# Fitting a helical binder to an ANTAR domain

A surface that mixes charged and oily side chains poses a chemical problem: a partner must cover the hydrocarbon without stranding polar groups away from water. Our target, an ANTAR domain-containing protein from Blastococcus, offers such a site, built mostly from helices. The binder is a 90-residue miniprotein.

Target sequence: MVDPTGASEDEVAQLRRELGMVTRQAAHLERALASNRRIGVAVGIVMERHKVTADDAFGVLVKLSMERNEKLRDVAERIVGTGELPRPG

Starting binder: MSEKEVLEEAFEKFSDSMYAAYESGEGEKALDKAVKDILELIKEAGISKDDLIDFFKEQAKKNGIMDDPILKLNFKFTLKEFKKKLKKLA

Predicted complex (target, then binder):
């Protein structure tokens, strides 16, 4: 005799919700990873020029992104491409 | 909604705001909205801010966010700003 499932309706619903969340998170991760090489280079530039930690340098990039309504990739590309640095002050 | 379901929804709203910097450039607006929505969720469910933050950290590990150096930096930054904004609204 084969029991077709060991899971209740509530357990199935929970598993489907969890699968949906994992799928959406994986898609976000994949898209973000496509940009991270350039962002990492920009973080390194800011770290060296401002003598700050990676955390602080990343914060500079994000605050610029927020202030200018620009994607992080675009902020990073400008820093890498021009060599111009945002000033902390 | 169960407490776990509320926490999971809250994390999806939080992570959407974290990824908004990549996808739209409207990260601050997205974070502000996420803070308001998440505060409402946890207030209705009676979930403490400390439990919420612990859950977010565990979810970031499970979802691979902490395995990438730049995503890890983004998570740390976004969580720091989230905590500040949540404190202001509470």

Every structure and outcome here is a computer's prediction, and none is a laboratory measurement. Each step makes substitutions in the binder and compares the result with the parent, the best design so far.

## Step 1

Q: Do Tyr19 to Phe, Gly25 to Thr and Asn63 to Met improve complementarity with the target?

A: No, predicted binding is about unchanged, and the parent stays. On the binder's first helix, Phe19 covers the target's His28, Leu29 and Ala32 as tyrosine did, suggesting that the hydroxyl contributes little here. Met63 still meets the target's Gln25, and Thr25, in a loop, only grazes the surface.

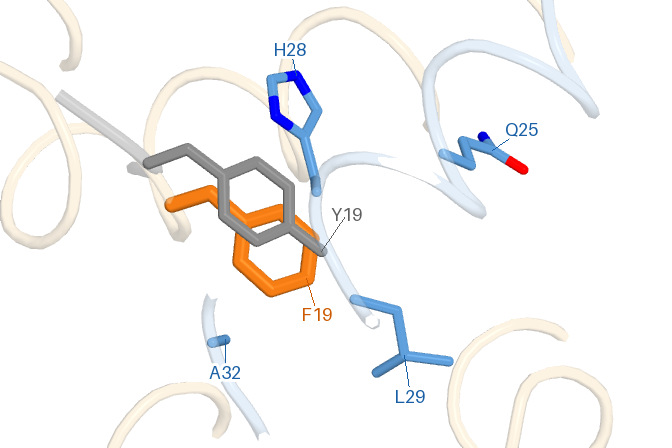
Tyr19 to Phe beside Gln25, His28, Leu29 and Ala32, with the old side chain gray, the new one orange and target residues blue. Each close-up shows one of several predicted models, with close polar atoms joined by dashes; only those that persist from model to model count as bonds in the text.

## Step 2

Q: Is the effect of Ala21 to Ile and Ile70 to Val on affinity positive, negative or null?

A: Positive, by prediction, and this becomes the parent. Ile21 keeps the backbone hydrogen bond to the target's Leu72 and reaches its Phe58. On the fourth helix, the smaller Val70 gives up the target's Gly40 and Phe58 but retains Asn36 and Ile39. Hydrocarbon may be better distributed around that phenyl ring, though neither substitution is tested alone.

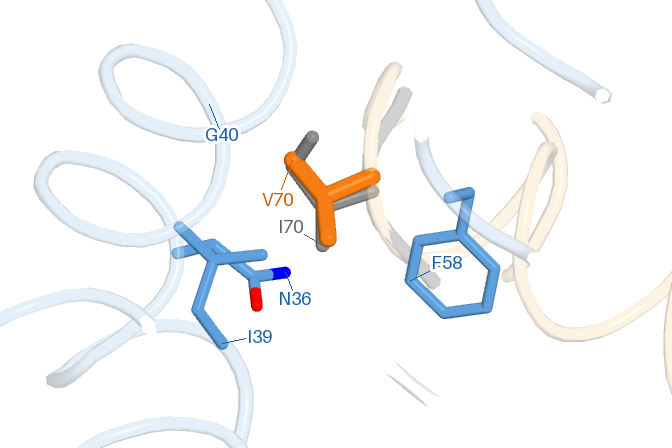
Ile70 to Val beside the target's Asn36, Ile39, Gly40 and Phe58.

## Step 3

Q: Are Ile21 to Glu and Leu73 to Met gain-of-affinity substitutions?

A: No, together they sharply reduce predicted affinity, and we keep the parent. Glu21 preserves the backbone hydrogen bond but loses the nonpolar contacts with the target's Phe58 and Leu72. Met73 loses touch with the target's Asp55. A carboxylate in oily surroundings is a plausible cause, since shedding its water is costly.

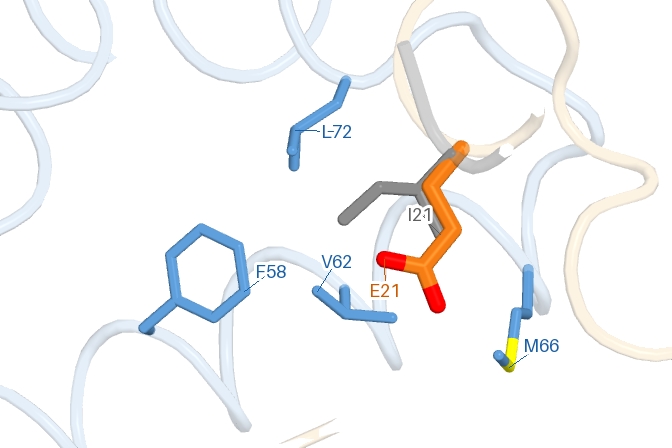
Ile21 to Glu beside the target's Phe58, Val62, Met66 and Leu72.

## Step 4

Q: Would you call Glu23 to Asp with Leu73 to Phe a gain or a loss for binding?

A: Seemingly a loss, as modelled, so both are dropped. The shorter Asp23 gives up a salt bridge to the target's Arg31. Phe73 keeps the target's Ala54 and Phe58 but misses Val43 and Asp55, perhaps because a flat ring fits less well than branched leucine. The binder's Ile21 also loses its backbone hydrogen bond.

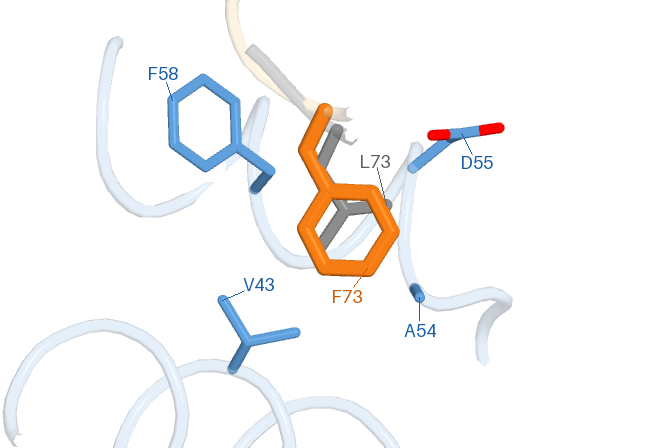
Leu73 to Phe beside the target's Val43, Ala54, Asp55 and Phe58.

## Step 5

Q: Do Glu8 to Trp and Tyr19 to Thr strengthen binding to the target?

A: No, predicted binding gets much weaker, and the parent stands. Trp8 adds contact with the target's Glu18, but Thr19 reaches only His28, letting go of Ala32. The binder's Leu71 loses that alanine too. Removing the ring probably leaves a hollow that extra bulk elsewhere cannot fill.

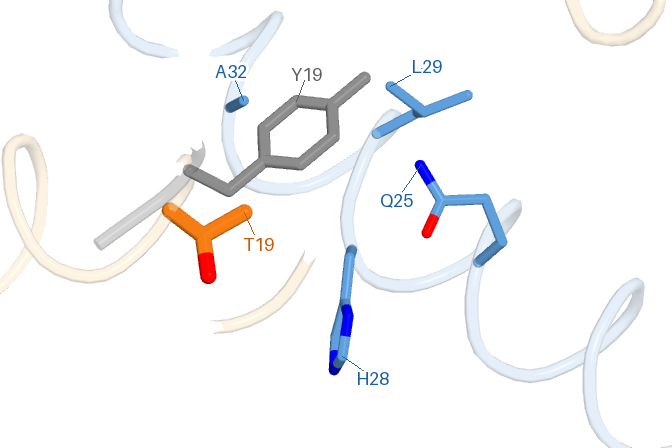
Tyr19 to Thr beside the target's Gln25, His28, Leu29 and Ala32.

## Step 6

Q: Do Glu12 to Met and Phe77 to Tyr improve the fit at the interface?

A: Yes, predicted binding improves, and both carry forward. Met12 trades a salt bridge to the target's Arg24 and a hydrogen bond to Gln25 for close contact with both, while retaining Met21. Long polar side chains have hydrocarbon stems, which methionine may cover well. Tyr77 meets the same target residues as phenylalanine: Phe58, Gly59 and Val62.

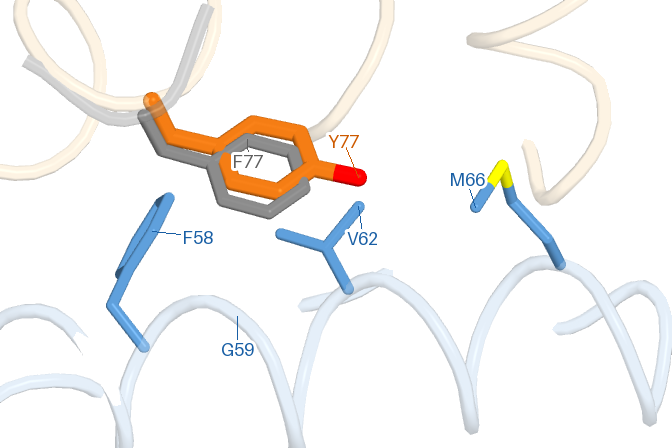
Phe77 to Tyr beside the target's Phe58, Gly59, Val62 and Met66.

## Step 7

Q: Is the combined effect of Glu8 to Gln, Asp16 to Leu and Tyr77 to Asp positive, negative or null?

A: Strongly negative in the prediction, and none is kept. The variant has no reliable placement on the target, so we can reason only from the parent. There, Asp16 forms a salt bridge with the target's Arg24 and a hydrogen bond with His28, both beyond a leucine side chain. Asp77 would also put charge on a nonpolar patch. Either could be responsible.

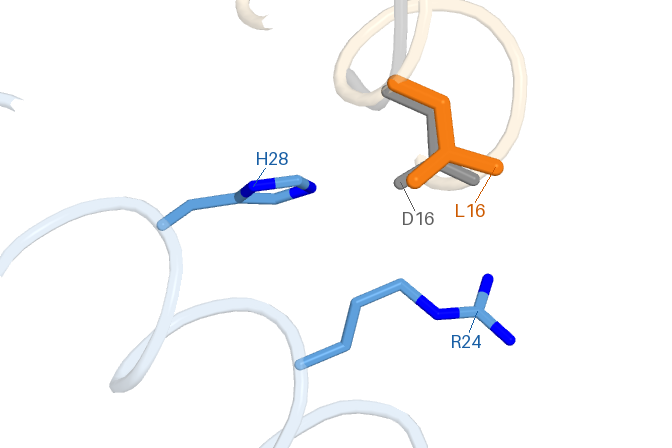
Asp16 to Leu near the target's Arg24 and His28, with the variant laid onto the parent's pose.

## Step 8

Q: Do Glu9 to Thr and Tyr19 to Ser bring a gain in affinity?

A: No, computed affinity falls steeply, and the parent remains. Position 9 has no lasting contact before or after, so suspicion falls on Ser19, which leaves the target's His28 and Ala32. Nearby, the binder's Asp16 loses its bonds to the target's Arg24 and His28. The ring may help seat this whole stretch of helix.

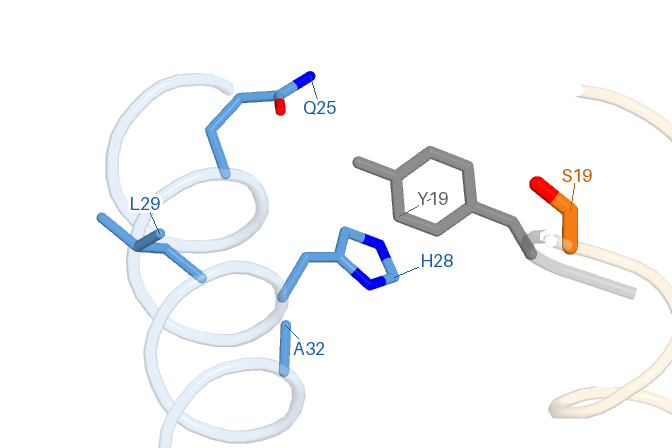
Tyr19 to Ser beside the target's Gln25, His28, Leu29 and Ala32.

## Step 9

Q: In your view, is Glu28 to Lys with Tyr77 to Phe a gain or a loss?

A: Seemingly neither; the prediction is a wash, and the parent stays. Position 28, on the second helix, rests against the target's Met66 with either charge. Phe77 retains tyrosine's contacts. The hydroxyl thus looks dispensable, which points to Met12 as the source of the gain in step 6 without proving it.

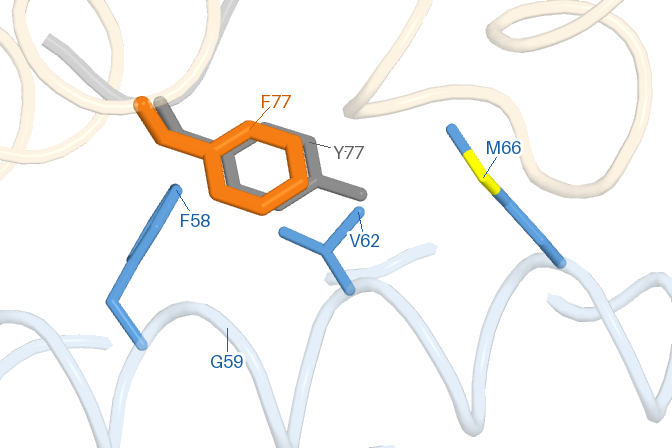
Tyr77 to Phe beside the target's Phe58, Gly59, Val62 and Met66.

## Step 10

Q: Do Glu8 to Arg and Asp68 to Tyr tighten the binder's hold?

A: No, predicted binding gets weaker, so both are discarded. Arg8 still touches the target's Met21. In a loop, Tyr68 keeps the target's Leu33 but forfeits aspartate's hydrogen bond to Asn36, and the binder's Tyr22 loses its packing against that asparagine. A compact acceptor probably suits this spot better than a ring.

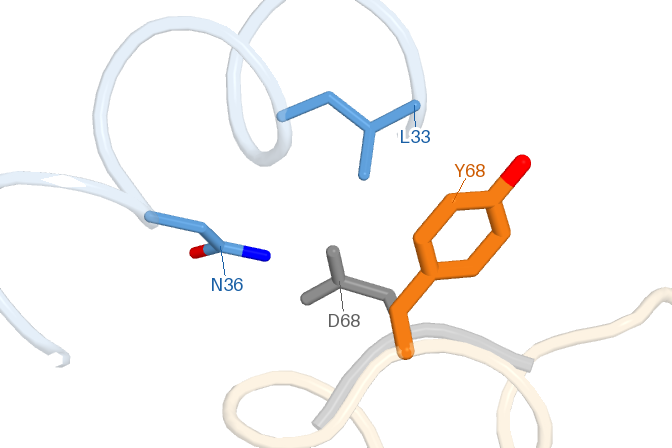
Asp68 to Tyr beside the target's Leu33 and Asn36.

## Step 11

Q: Do Asp16 to Asn and Tyr19 to Phe improve complementarity?

A: No, modelled binding worsens, and we keep the parent. Phe19 covers the target's His28, Leu29 and Ala32, and was tolerated in step 1. Asn16 is therefore the likelier cause: similar in size to aspartate but neutral, it loses both the salt bridge to the target's Arg24 and the hydrogen bond to His28.

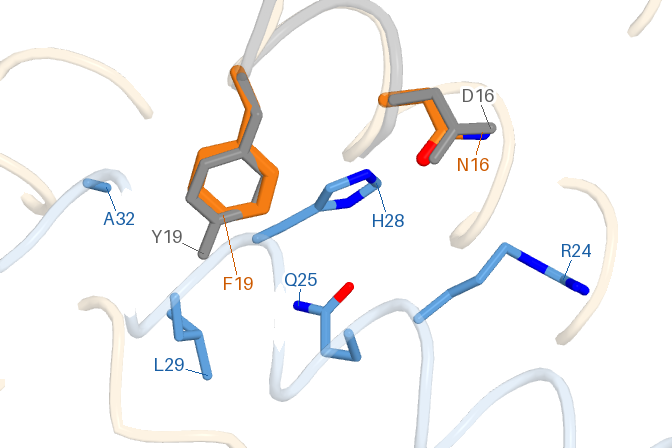
Tyr19 to Phe and Asp16 to Asn beside the target's Arg24, Gln25, His28, Leu29 and Ala32.

## Step 12

Q: Is the effect of Ser15 to Thr, Glu23 to Asp and Glu28 to Pro positive, negative or null?

A: Essentially null, by prediction, and the parent stands. Thr15 preserves the hydrogen bond to the target's Gln25 and adds some packing. Pro28 still meets the target's Met66. Glu23 has lacked its salt bridge since step 6, so shortening it presumably costs little.

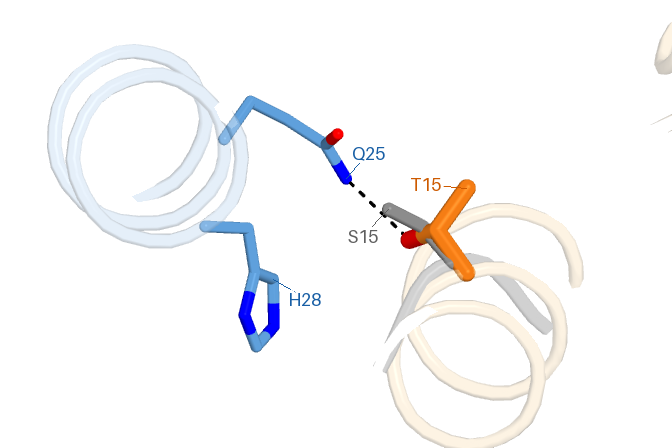
Ser15 to Thr beside the target's Gln25 and His28.

## Step 13

Q: Are Glu28 to Gln and Val70 to Pro gain-of-affinity substitutions?

A: No, they reduce predicted affinity and are dropped. Gln28 maintains contact with the target's Met66, at a position that has seemed tolerant. Pro70 keeps the target's Asn36 but no longer reaches Ile39. That lost nonpolar contact, or proline's constraint on the backbone, may explain the decline.

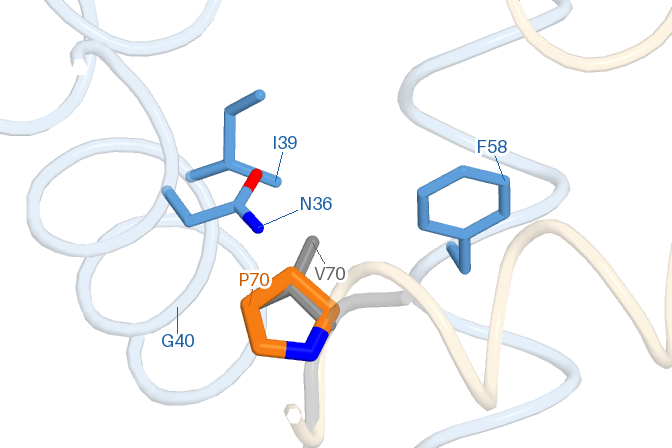
Val70 to Pro beside the target's Asn36, Ile39, Gly40 and Phe58.

## Step 14

Q: Would you judge Glu26 to Gly, Glu28 to Asp and Lys76 to Arg a gain or a loss?

A: Seemingly a gain, as computed, and this is the new parent. Asp28 retains the target's Met66, Arg76 retains the salt bridge to Asp55, and Gly26 only brushes the surface. Elsewhere, the binder's Ser24 meets the target's Asn69, Tyr22 gains a backbone hydrogen bond to Leu72, and Glu8 pairs with Arg17. Glycine may let the loop settle differently, but the credit cannot be divided.

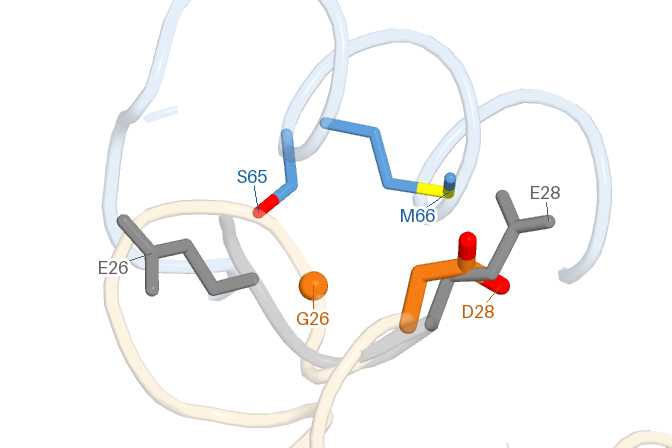
Glu26 to Gly and Glu28 to Asp near the target's Ser65 and Met66, with the old binder laid onto the new pose.

## Step 15

Q: Do Glu5 to Val and Glu8 to Asp strengthen binding?

A: No, predicted binding stays about the same, and so does the parent. Both salt bridges to the target's Arg17 disappear, while Asp8 still touches Met21. These ion pairs lie at the edge of the site, where water probably competes well for the charges.

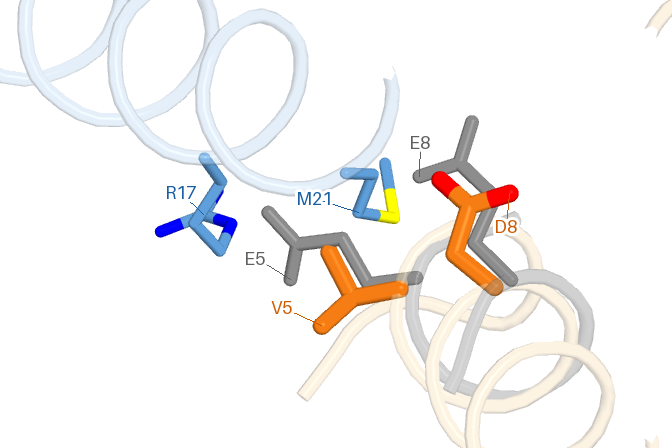
Glu8 to Asp and Glu5 to Val beside the target's Arg17 and Met21.

## Step 16

Q: Do Tyr19 to Ser and Tyr77 to Ser make the surfaces more complementary?

A: No, predicted binding worsens greatly, and neither is kept. Ser19 holds on to the target's His28 but loses Leu29 and Ala32. Ser77 keeps the target's Phe58 but loses Gly59 and Val62. Serine seems too small to cover either patch, although the separate costs are unknown.

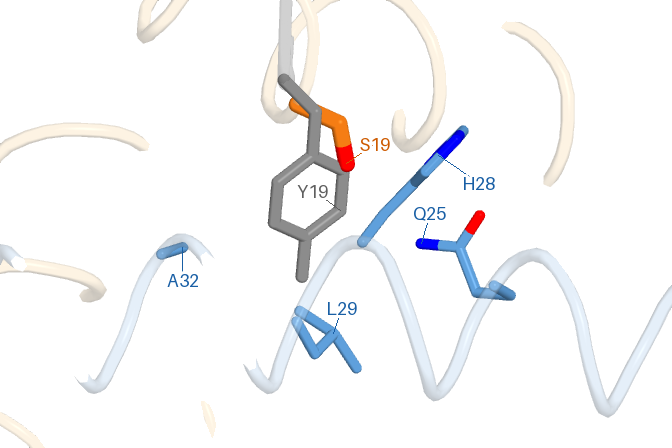
Tyr19 to Ser beside the target's Gln25, His28, Leu29 and Ala32.

## Step 17

Q: Is the effect of Asp28 to Leu and Leu71 to Phe positive, negative or null?

A: Negative, as modelled, so the parent remains. Leu28 still meets the target's Met66. Phe71 presses against the target's Leu29, Ala32, Leu33 and Asn36, which leucine only skimmed. Added contact does not explain a decline, though the ring may crowd the binder's Tyr22, which loses its packing against Asn36.

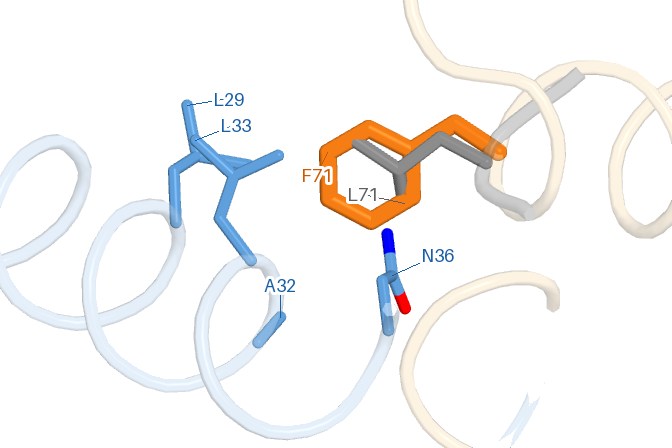
Leu71 to Phe beside the target's Leu29, Ala32, Leu33 and Asn36.

## Step 18

Q: Do Tyr19 to Phe, Tyr22 to Arg and Val70 to Phe raise affinity?

A: No, predicted affinity drops sharply, and all are discarded. Phe19 preserves its contacts. Arg22 hydrogen-bonds to the target's Ser35 and the backbone of Ala32, but loses tyrosine's bond to Asn36 and its packing against Ile39 and Leu72. Phe70 reaches the target's Phe58, while the binder's Leu73 loses Val43. Both lost aromatic coverage and crowding are plausible causes.

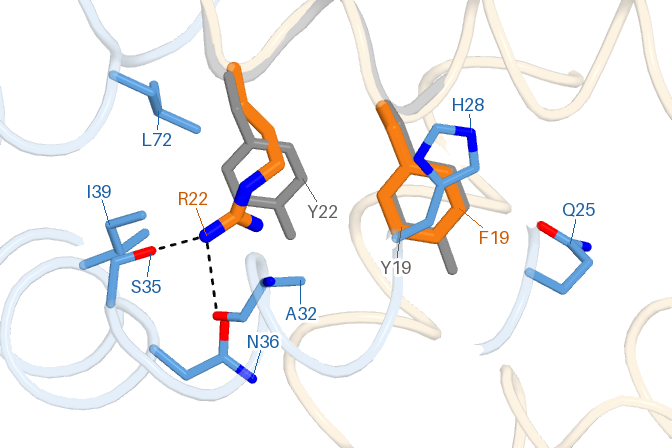
Tyr22 to Arg and Tyr19 to Phe beside the target's Gln25, His28, Ala32, Ser35, Asn36, Ile39 and Leu72.

## What this target wants

The best design comes from step 14 and is predicted to bind far better than the start, with a confidently modelled interface. It carries Glu12 to Met, Ala21 to Ile, Glu26 to Gly, Glu28 to Asp, Ile70 to Val, Lys76 to Arg and Phe77 to Tyr.

Final binder: MSEKEVLEEAFMKFSDSMYAIYESGGGDKALDKAVKDILELIKEAGISKDDLIDFFKEQAKKNGIMDDPVLKLNFRYTLKEFKKKLKKLA

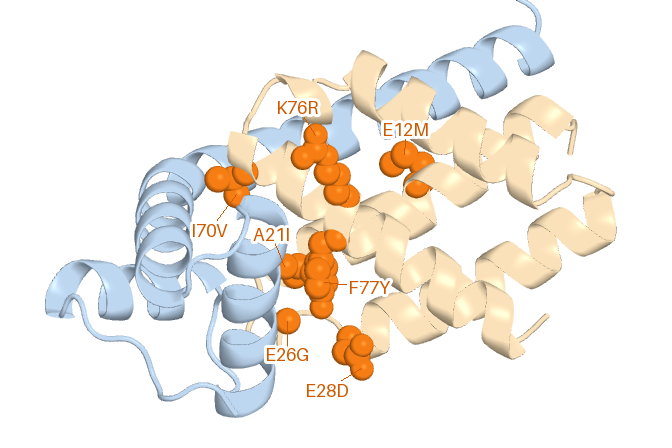
The final complex, with the target pale blue, the binder pale orange and side chains that differ from the start as orange spheres.

The predictions favor aromatic rings at binder positions 19, 22 and 77, covering the target around Ala32, Ile39 and Val62 respectively. Phenylalanine appears to serve as well as tyrosine at 19 and 77. They also favor moderately sized nonpolar side chains in the binder: Met12 over the target's Met21, Ile21 near its Phe58, Val70 against its Ile39 and Leu73 against its Val43.

Among polar contacts, the predictions favor the binder's Asp16 facing the target's Arg24 and His28, and Asp68 bonded to its Asn36. The best design also has a flexible Gly26 and pairs Arg76 with the target's Asp55. Binder position 28 seems permissive, as do the outlying charges at 5 and 8.

Since the substitutions come in groups, the warnings are inferences. The predictions argue against small polar residues at binder position 19, a neutral residue at 16, charge at 21, 22 or 77, proline at 70, and bulky rings at 68, 70, 71 or 73.